Tuning a minibinder against a bacterial SCP2 domain-containing protein

Our target is a bacterial SCP2 domain-containing protein, with this sequence: MSTFPSLDYVQALRAHCNSLEPFNKATEWADVNLVLTFGEKRFWLKVYRGQIIDVMEYLPMSNAFGYRVVVSGQEDAWRDLMSGTKSWALLSTGRITIDGDLLEANRIHEALCLLVESLADVPEEK

The minibinder we start from is: DEREIRKRILRAAFRIANRFLYIIFRLYERARDEGGDDEDVERLRELFKAFFRIKFILYFLLKDN

Structure prediction before any mutation:
Amino acid sequence: MSTFPSLDYVQALRAHCNSLEPFNKATEWADVNLVLTFGEKRFWLKVYRGQIIDVMEYLPMSNAFGYRVVVSGQEDAWRDLMSGTKSWALLSTGRITIDGDLLEANRIHEALCLLVESLADVPEEK
Amino acid sequence: DEREIRKRILRAAFRIANRFLYIIFRLYERARDEGGDDEDVERLRELFKAFFRIKFILYFLLKDN
């Protein structure tokens, strides 16, 4: 199990996303790297052909691998999501943001939606 | 029946947002690649982001009923 925010939590999030048929379909032809930011903690995720196939903590040296999309929010925004606050409310108020390469973000729009929603389904371990 | 009408309106809004995203991206791409004014390129980028955020919100509104 996992403590938010940690690499172990992001691995659990990866496993959850990979178990969703809509996520598999939305990323079927994807070859894209993204950064998921929980306040000061950053995580790099590689999405390839239907799966999140790798995750790691994003460090200055990890920037050499590149990424196209950033999903960002402060820790409290993500914890509110995990506690039942609606994802669209967090997006409309700017508490969670998606930026980067706009074409790539739009191409994987449904996958980004499912990723954000999956935090509500991957509970923090006590 | 109001729920069905609401869903139809949201689906139409989603399709319209997608059409605008396509148009805005093409204008942005042209301005960026053909040496357009930096301010105009940034305005088009911000417009794309606004419609992308709307599309994201509409997706969740349709999903949540």

Every structure here, and every verdict on whether a change helps, hurts or preserves binding, comes from computation rather than measurement.

We begin with L61→M, on the binder's second helix, where the leucine rests against the target's W88. Taken alone, this variant is predicted to bind about as tightly as the starting design, which remains the incumbent, our best design so far. The methionine finds no steady partner and binder F56 loses target V116, while binder K63 gains a salt bridge to target E117. These changes may roughly cancel.

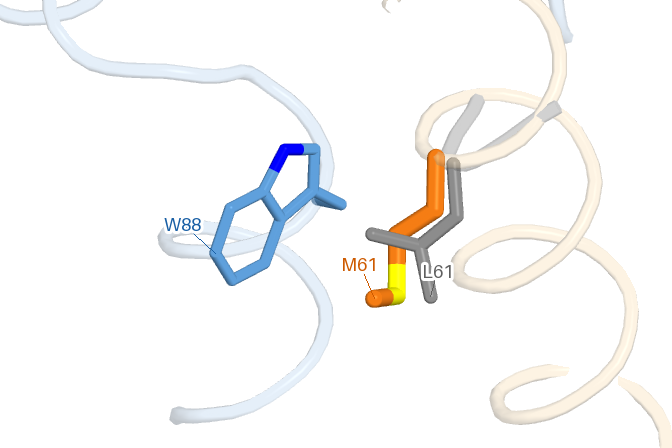
L61→M beside target W88, with the old side chain in gray, the new one in orange and target residues in blue. In every panel, a dashed line is a polar contact in that particular model; the text goes by what most predictions agree on, which may be fewer bonds.

The next step combines R45→L and Y59→K. Binder R45 forms a salt bridge with target D99, hydrogen-bonds to the backbone of G100 and lies against L102, while binder Y59 covers target H109, E110 and C113. The pair probably impairs binding in the model, and we drop it. No reliable bound arrangement emerges. Losing either the arginine's polar bonds or the tyrosine's broad ring could be responsible.

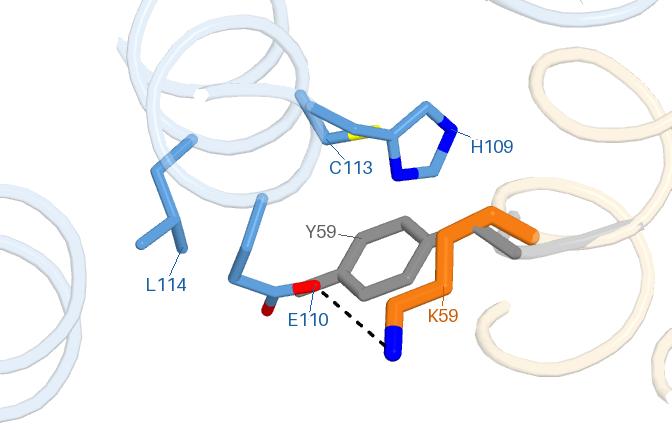
Y59→K with target H109, E110, C113 and L114.

Over on the binder's first helix, F25 leans on target L103. Consider F25→D, which tends to worsen predicted binding, so the phenylalanine stays. The complex cannot be modelled with confidence, but a short, charged side chain is plausibly a poor partner for a leucine.

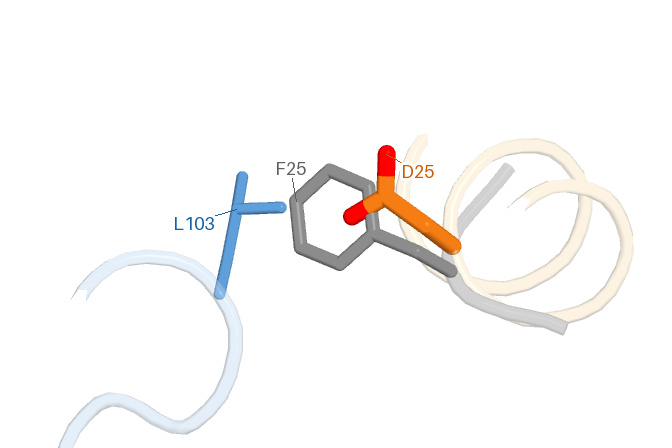
F25→D near target L103.

Back on the second helix, F56→H replaces a ring nestled among the target's L91, I98, L112, C113 and V116. Our calculations indicate that this is roughly neutral toward complex formation, and the incumbent stands. The histidine touches target W88, L91 and C113, hydrogen-bonds to S87, and bonds through its backbone to H109. New polar bonds may make up for lost hydrophobic packing.

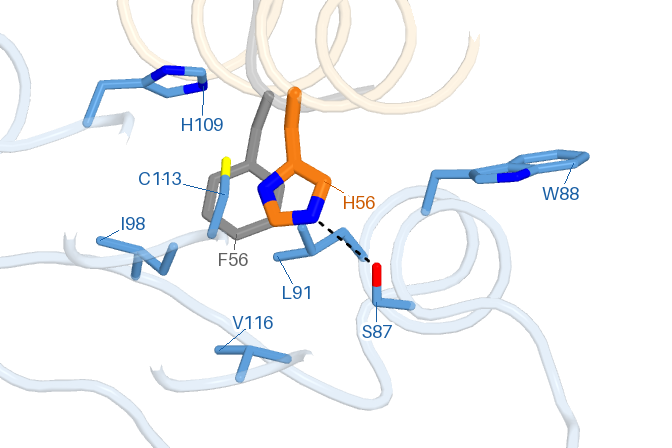
F56→H among target S87, W88, L91, I98, H109, C113 and V116.

Next door, K55→E reverses the charge of a binder lysine that hydrogen-bonds to target N106 and lies along H109. Applied to this binder, it is predicted to be detrimental, and we discard it. There is no trustworthy structure to inspect. Glutamate cannot donate a hydrogen bond as lysine does, and it may be unwelcome near the target's acidic E110.

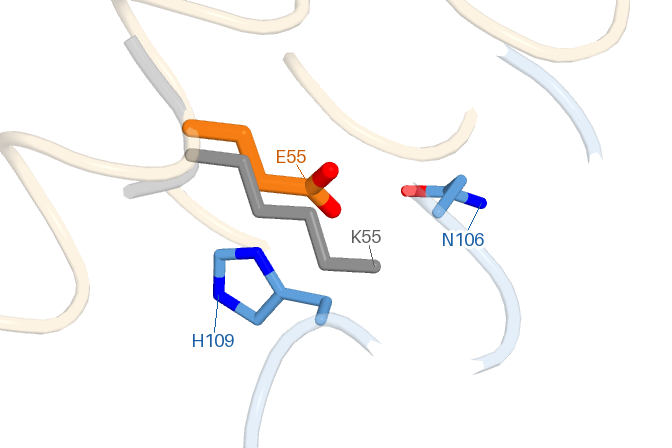
K55→E with target N106 and H109.

With L21→H we return to the first helix, at a leucine that only grazes target N106. By our prediction, this variant may well bind less tightly than the incumbent, so we keep the leucine. No convincing complex forms, and so faint a contact does not explain why. Perhaps the leucine helps hold the binder's own helices together.

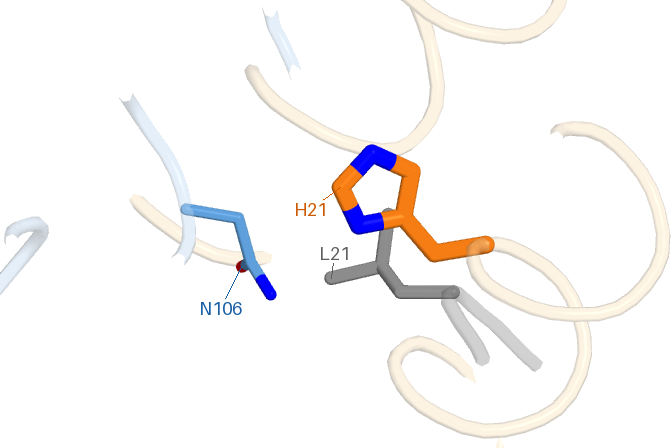
L21→H near target N106.

Now we try I57→T, where the binder's isoleucine sits against target W88 and S92. This probably improves binding, by a large predicted margin, and the variant becomes the incumbent. The threonine keeps W88 but not S92, binder F56 now reaches W88, and binder F14 leaves target H109. A smaller, more polar residue may let the helix settle better beside the tryptophan, though these modest shifts hardly account for the size of the gain.

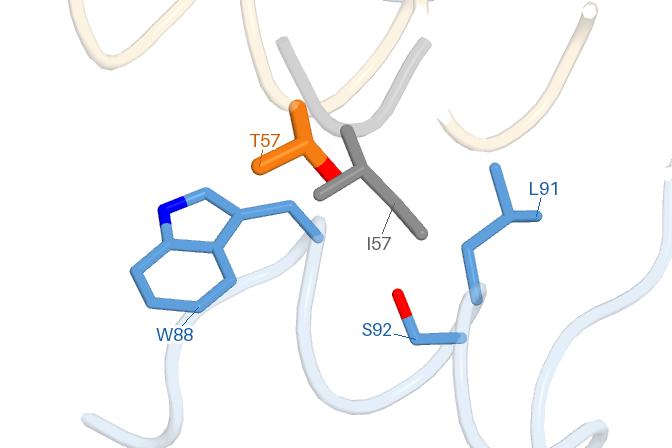
I57→T with target W88, L91 and S92.

In the new incumbent, binder F56 touches target S87, W88, L91, I98, C113 and V116, with a backbone hydrogen bond to H109. Consider F56→L, which tends to weaken modelled binding and is not carried forward. The leucine reaches just L91, I98 and H109. Binder K55 and F60 pick up contacts, but F25 loses target L102 and Y59 loses its hydrogen bond to target E110. Leucine seems to reach too little of this pocket, missing the C113 that both phenylalanine and histidine touch.

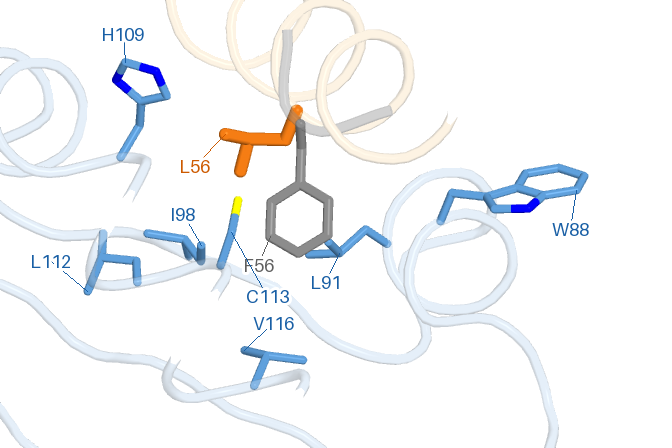
F56→L among target W88, L91, I98, H109, L112, C113 and V116.

Near the end of the second helix, K63→R changes a lysine that merely brushes target L114. Our calculations indicate that it favors complex formation, and it joins T57 in the incumbent. The arginine makes a salt bridge with target E117. The charge is unchanged, so the likely advantage is arginine's longer reach and its flat guanidinium group, which pairs well with a carboxylate.

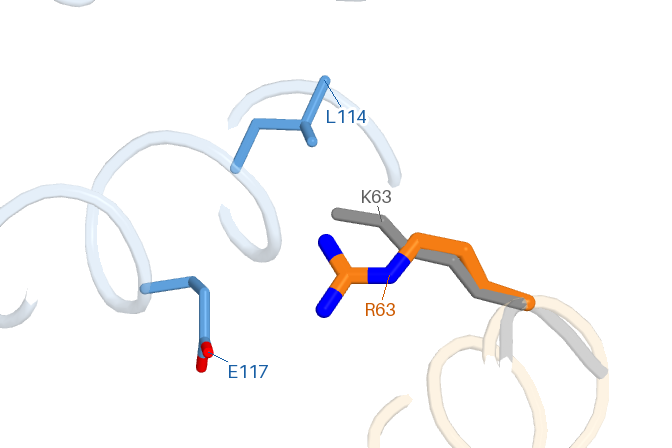
K63→R with target L114 and E117.

The following step takes F56→M and F60→L together. Binder F56 occupies the pocket we just visited, and F60, one turn along, meets target W88, C113 and E117. The combination is predicted to be beneficial for binding, and both substitutions enter the incumbent. M56 touches target L91, I98 and C113, while L60 keeps its predecessor's partners and adds S87 and L91. Binder F14, R53 and K55 gain contacts as F25 and Y59 give some up. Two aliphatic side chains may share this space more comfortably than two rings, but we cannot credit either alone.

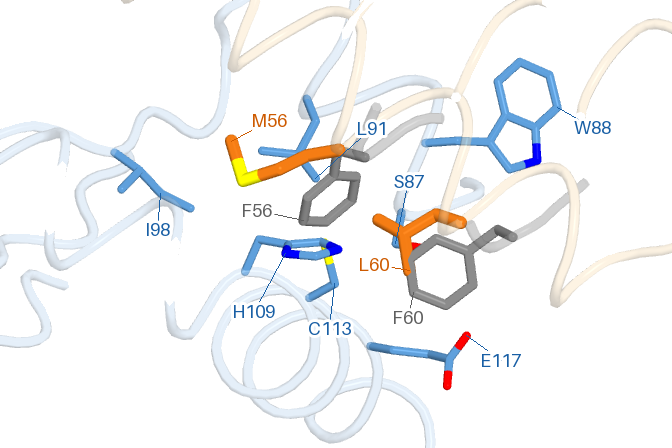
F56→M and F60→L among target S87, W88, L91, I98, H109, C113 and E117.

We then pair K49→D with L61→F. Binder K49 forms a salt bridge with target D99 and rests on L102, and binder L61 still touches target W88. The model suggests this variant may well bind far less tightly than the incumbent, and we reject it. It yields no dependable complex. An aspartate facing D99 would turn attraction into repulsion, although the larger ring at position 61 could share the blame.

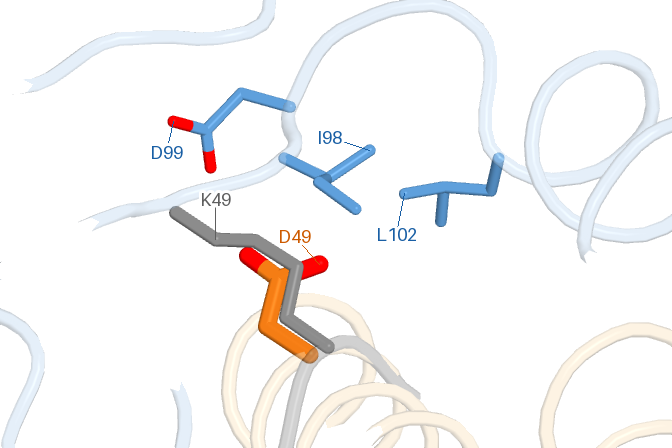
K49→D with target I98, D99 and L102.

Next comes L60→R, at the binder leucine surrounded by target S87, W88, L91, C113 and E117. The prediction is that this probably impairs binding severely, so L60 remains. The binder has no credible placement on the target. Although E117 offers an opposite charge, the site is largely hydrophobic, and burying a long, charged side chain there is likely to be costly.

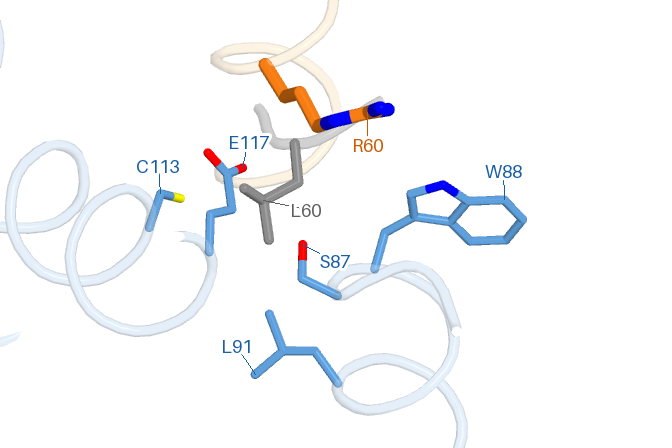
L60→R among target S87, W88, L91, C113 and E117.

Binder L61 has target W88 as its partner. Consider L61→W, which tends to reduce predicted binding and leaves the incumbent in place. The tryptophan still meets W88 but gains nothing else, and binder R63 loses contact with target L114. Since methionine was tolerated earlier, bulk may be the trouble, nudging this end of the helix out of position.

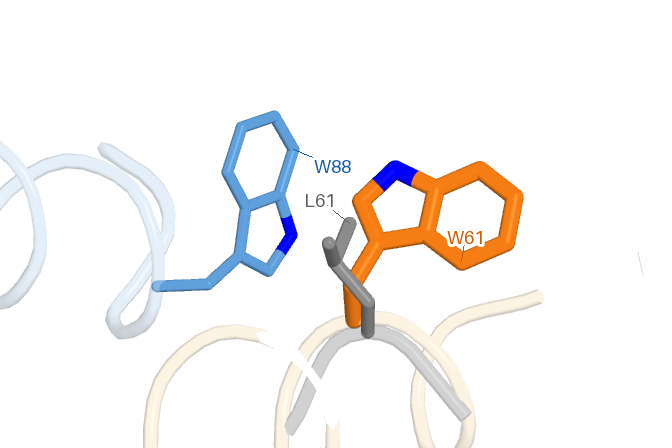
L61→W beside target W88.

Earlier in the same helix, F48→H alters a binder ring lying across target L102 and N106. Our calculations indicate that it strongly disfavors complex formation, and we set it aside. The histidine keeps L102 and even hydrogen-bonds to N106. Binder F25 and Y28 move onto L102 as K49 comes off it. We can infer that this patch prefers a hydrophobic ring, and that an added hydrogen bond is poor compensation.

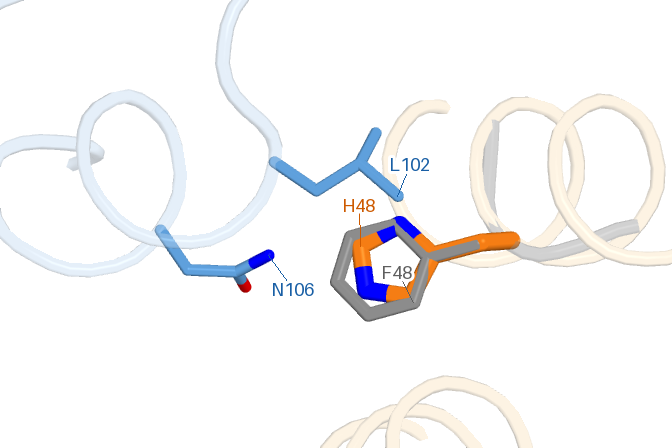
F48→H with target L102 and N106.

With L60→Y we revisit the binder leucine amid target S87, W88, L91, C113 and E117. In this design it is predicted to be highly detrimental, and the leucine is retained. The tyrosine keeps all those partners and adds a hydrogen bond to the backbone of C113. However, binder R53 loses target L91 and S92, and F14 loses H109. The larger side chain may prop the helix away from the surface, so a local gain comes at its neighbors' expense.

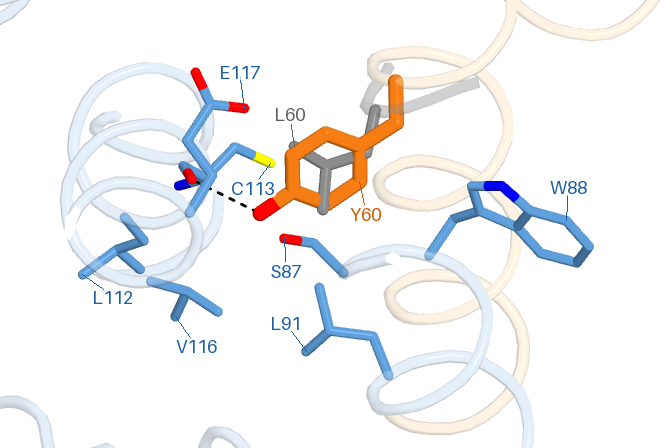
L60→Y among target S87, W88, L91, L112, C113, V116 and E117.

Now R45→H changes, on its own, the binder arginine that engages target D99, the G100 backbone and L102. This variant may well bind less tightly in the model, so the arginine stays. Histidine preserves only the L102 contact, and binder R53 slips off target S92. Shorter and mostly uncharged, it apparently cannot replace the salt bridge and backbone hydrogen bond, which the leucine we tried earlier could not supply either.

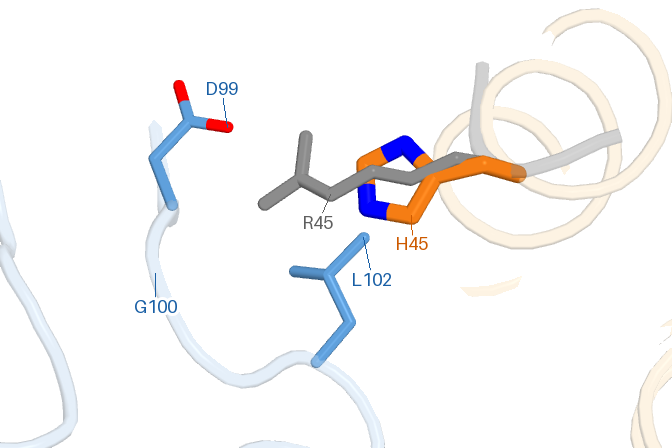
R45→H with target D99, G100 and L102.

In mid-helix, F52→L replaces a binder ring touching target I98, A105, N106 and H109. This probably improves predicted binding, and we adopt it. The leucine contacts only A105 and N106. Binder M56 gains target H109, while F14 loses it and K55 gives up its hydrogen bond there. The contacts offer no clear explanation, though a smaller side chain may relieve crowding.

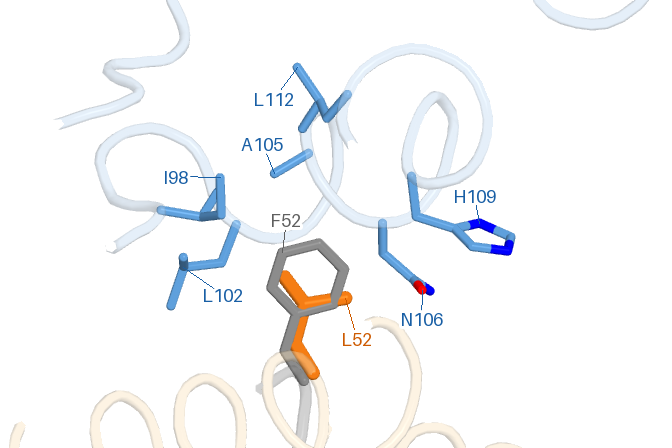
F52→L among target I98, L102, A105, N106, H109 and L112.

That incumbent is our best design overall. It carries F52→L, F56→M, I57→T, F60→L and K63→R, has a confidently modelled interface, and is predicted to bind far better than the starting design.

Its sequence is: DEREIRKRILRAAFRIANRFLYIIFRLYERARDEGGDDEDVERLRELFKAFLRIKMTLYLLLRDN

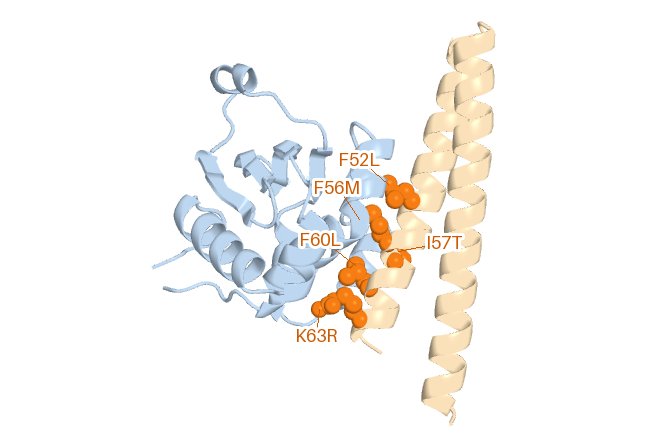
The final complex, with the target in pale blue, the binder in pale orange and the side chains that differ from the start as orange spheres.

So what does this target want from a binder? The predictions favor an interface carried mainly by the second helix, with moderately sized hydrophobic side chains in the middle. That means leucine at binder position 52, against target A105 and N106, and methionine at 56 together with leucine at 60, on the surface formed by target W88, L91, I98 and C113. Beside target W88, they favor a small threonine at 57 and a leucine or similar side chain at 61. Around target L102 and L103, they favor keeping the binder's F25 and F48, with L21 left in place.

Flanking that packing, the predictions favor positive charges: binder R45 and probably K49 facing target D99, K55 at target N106, and R63 facing target E117. Binder Y59 lies on target E110 and C113, and D64 bonds to target K86 and W88, but neither was tested alone.

What the predictions disfavor is an acid at binder position 25 or 55, and probably 49, histidine at 21, 45 or 48, leucine at 56 while F60 is present, arginine or tyrosine at 60, and tryptophan at 61. Above all, they favor side chains that fit the space available, since an extra hydrogen bond or a larger ring is no guarantee of tighter predicted binding.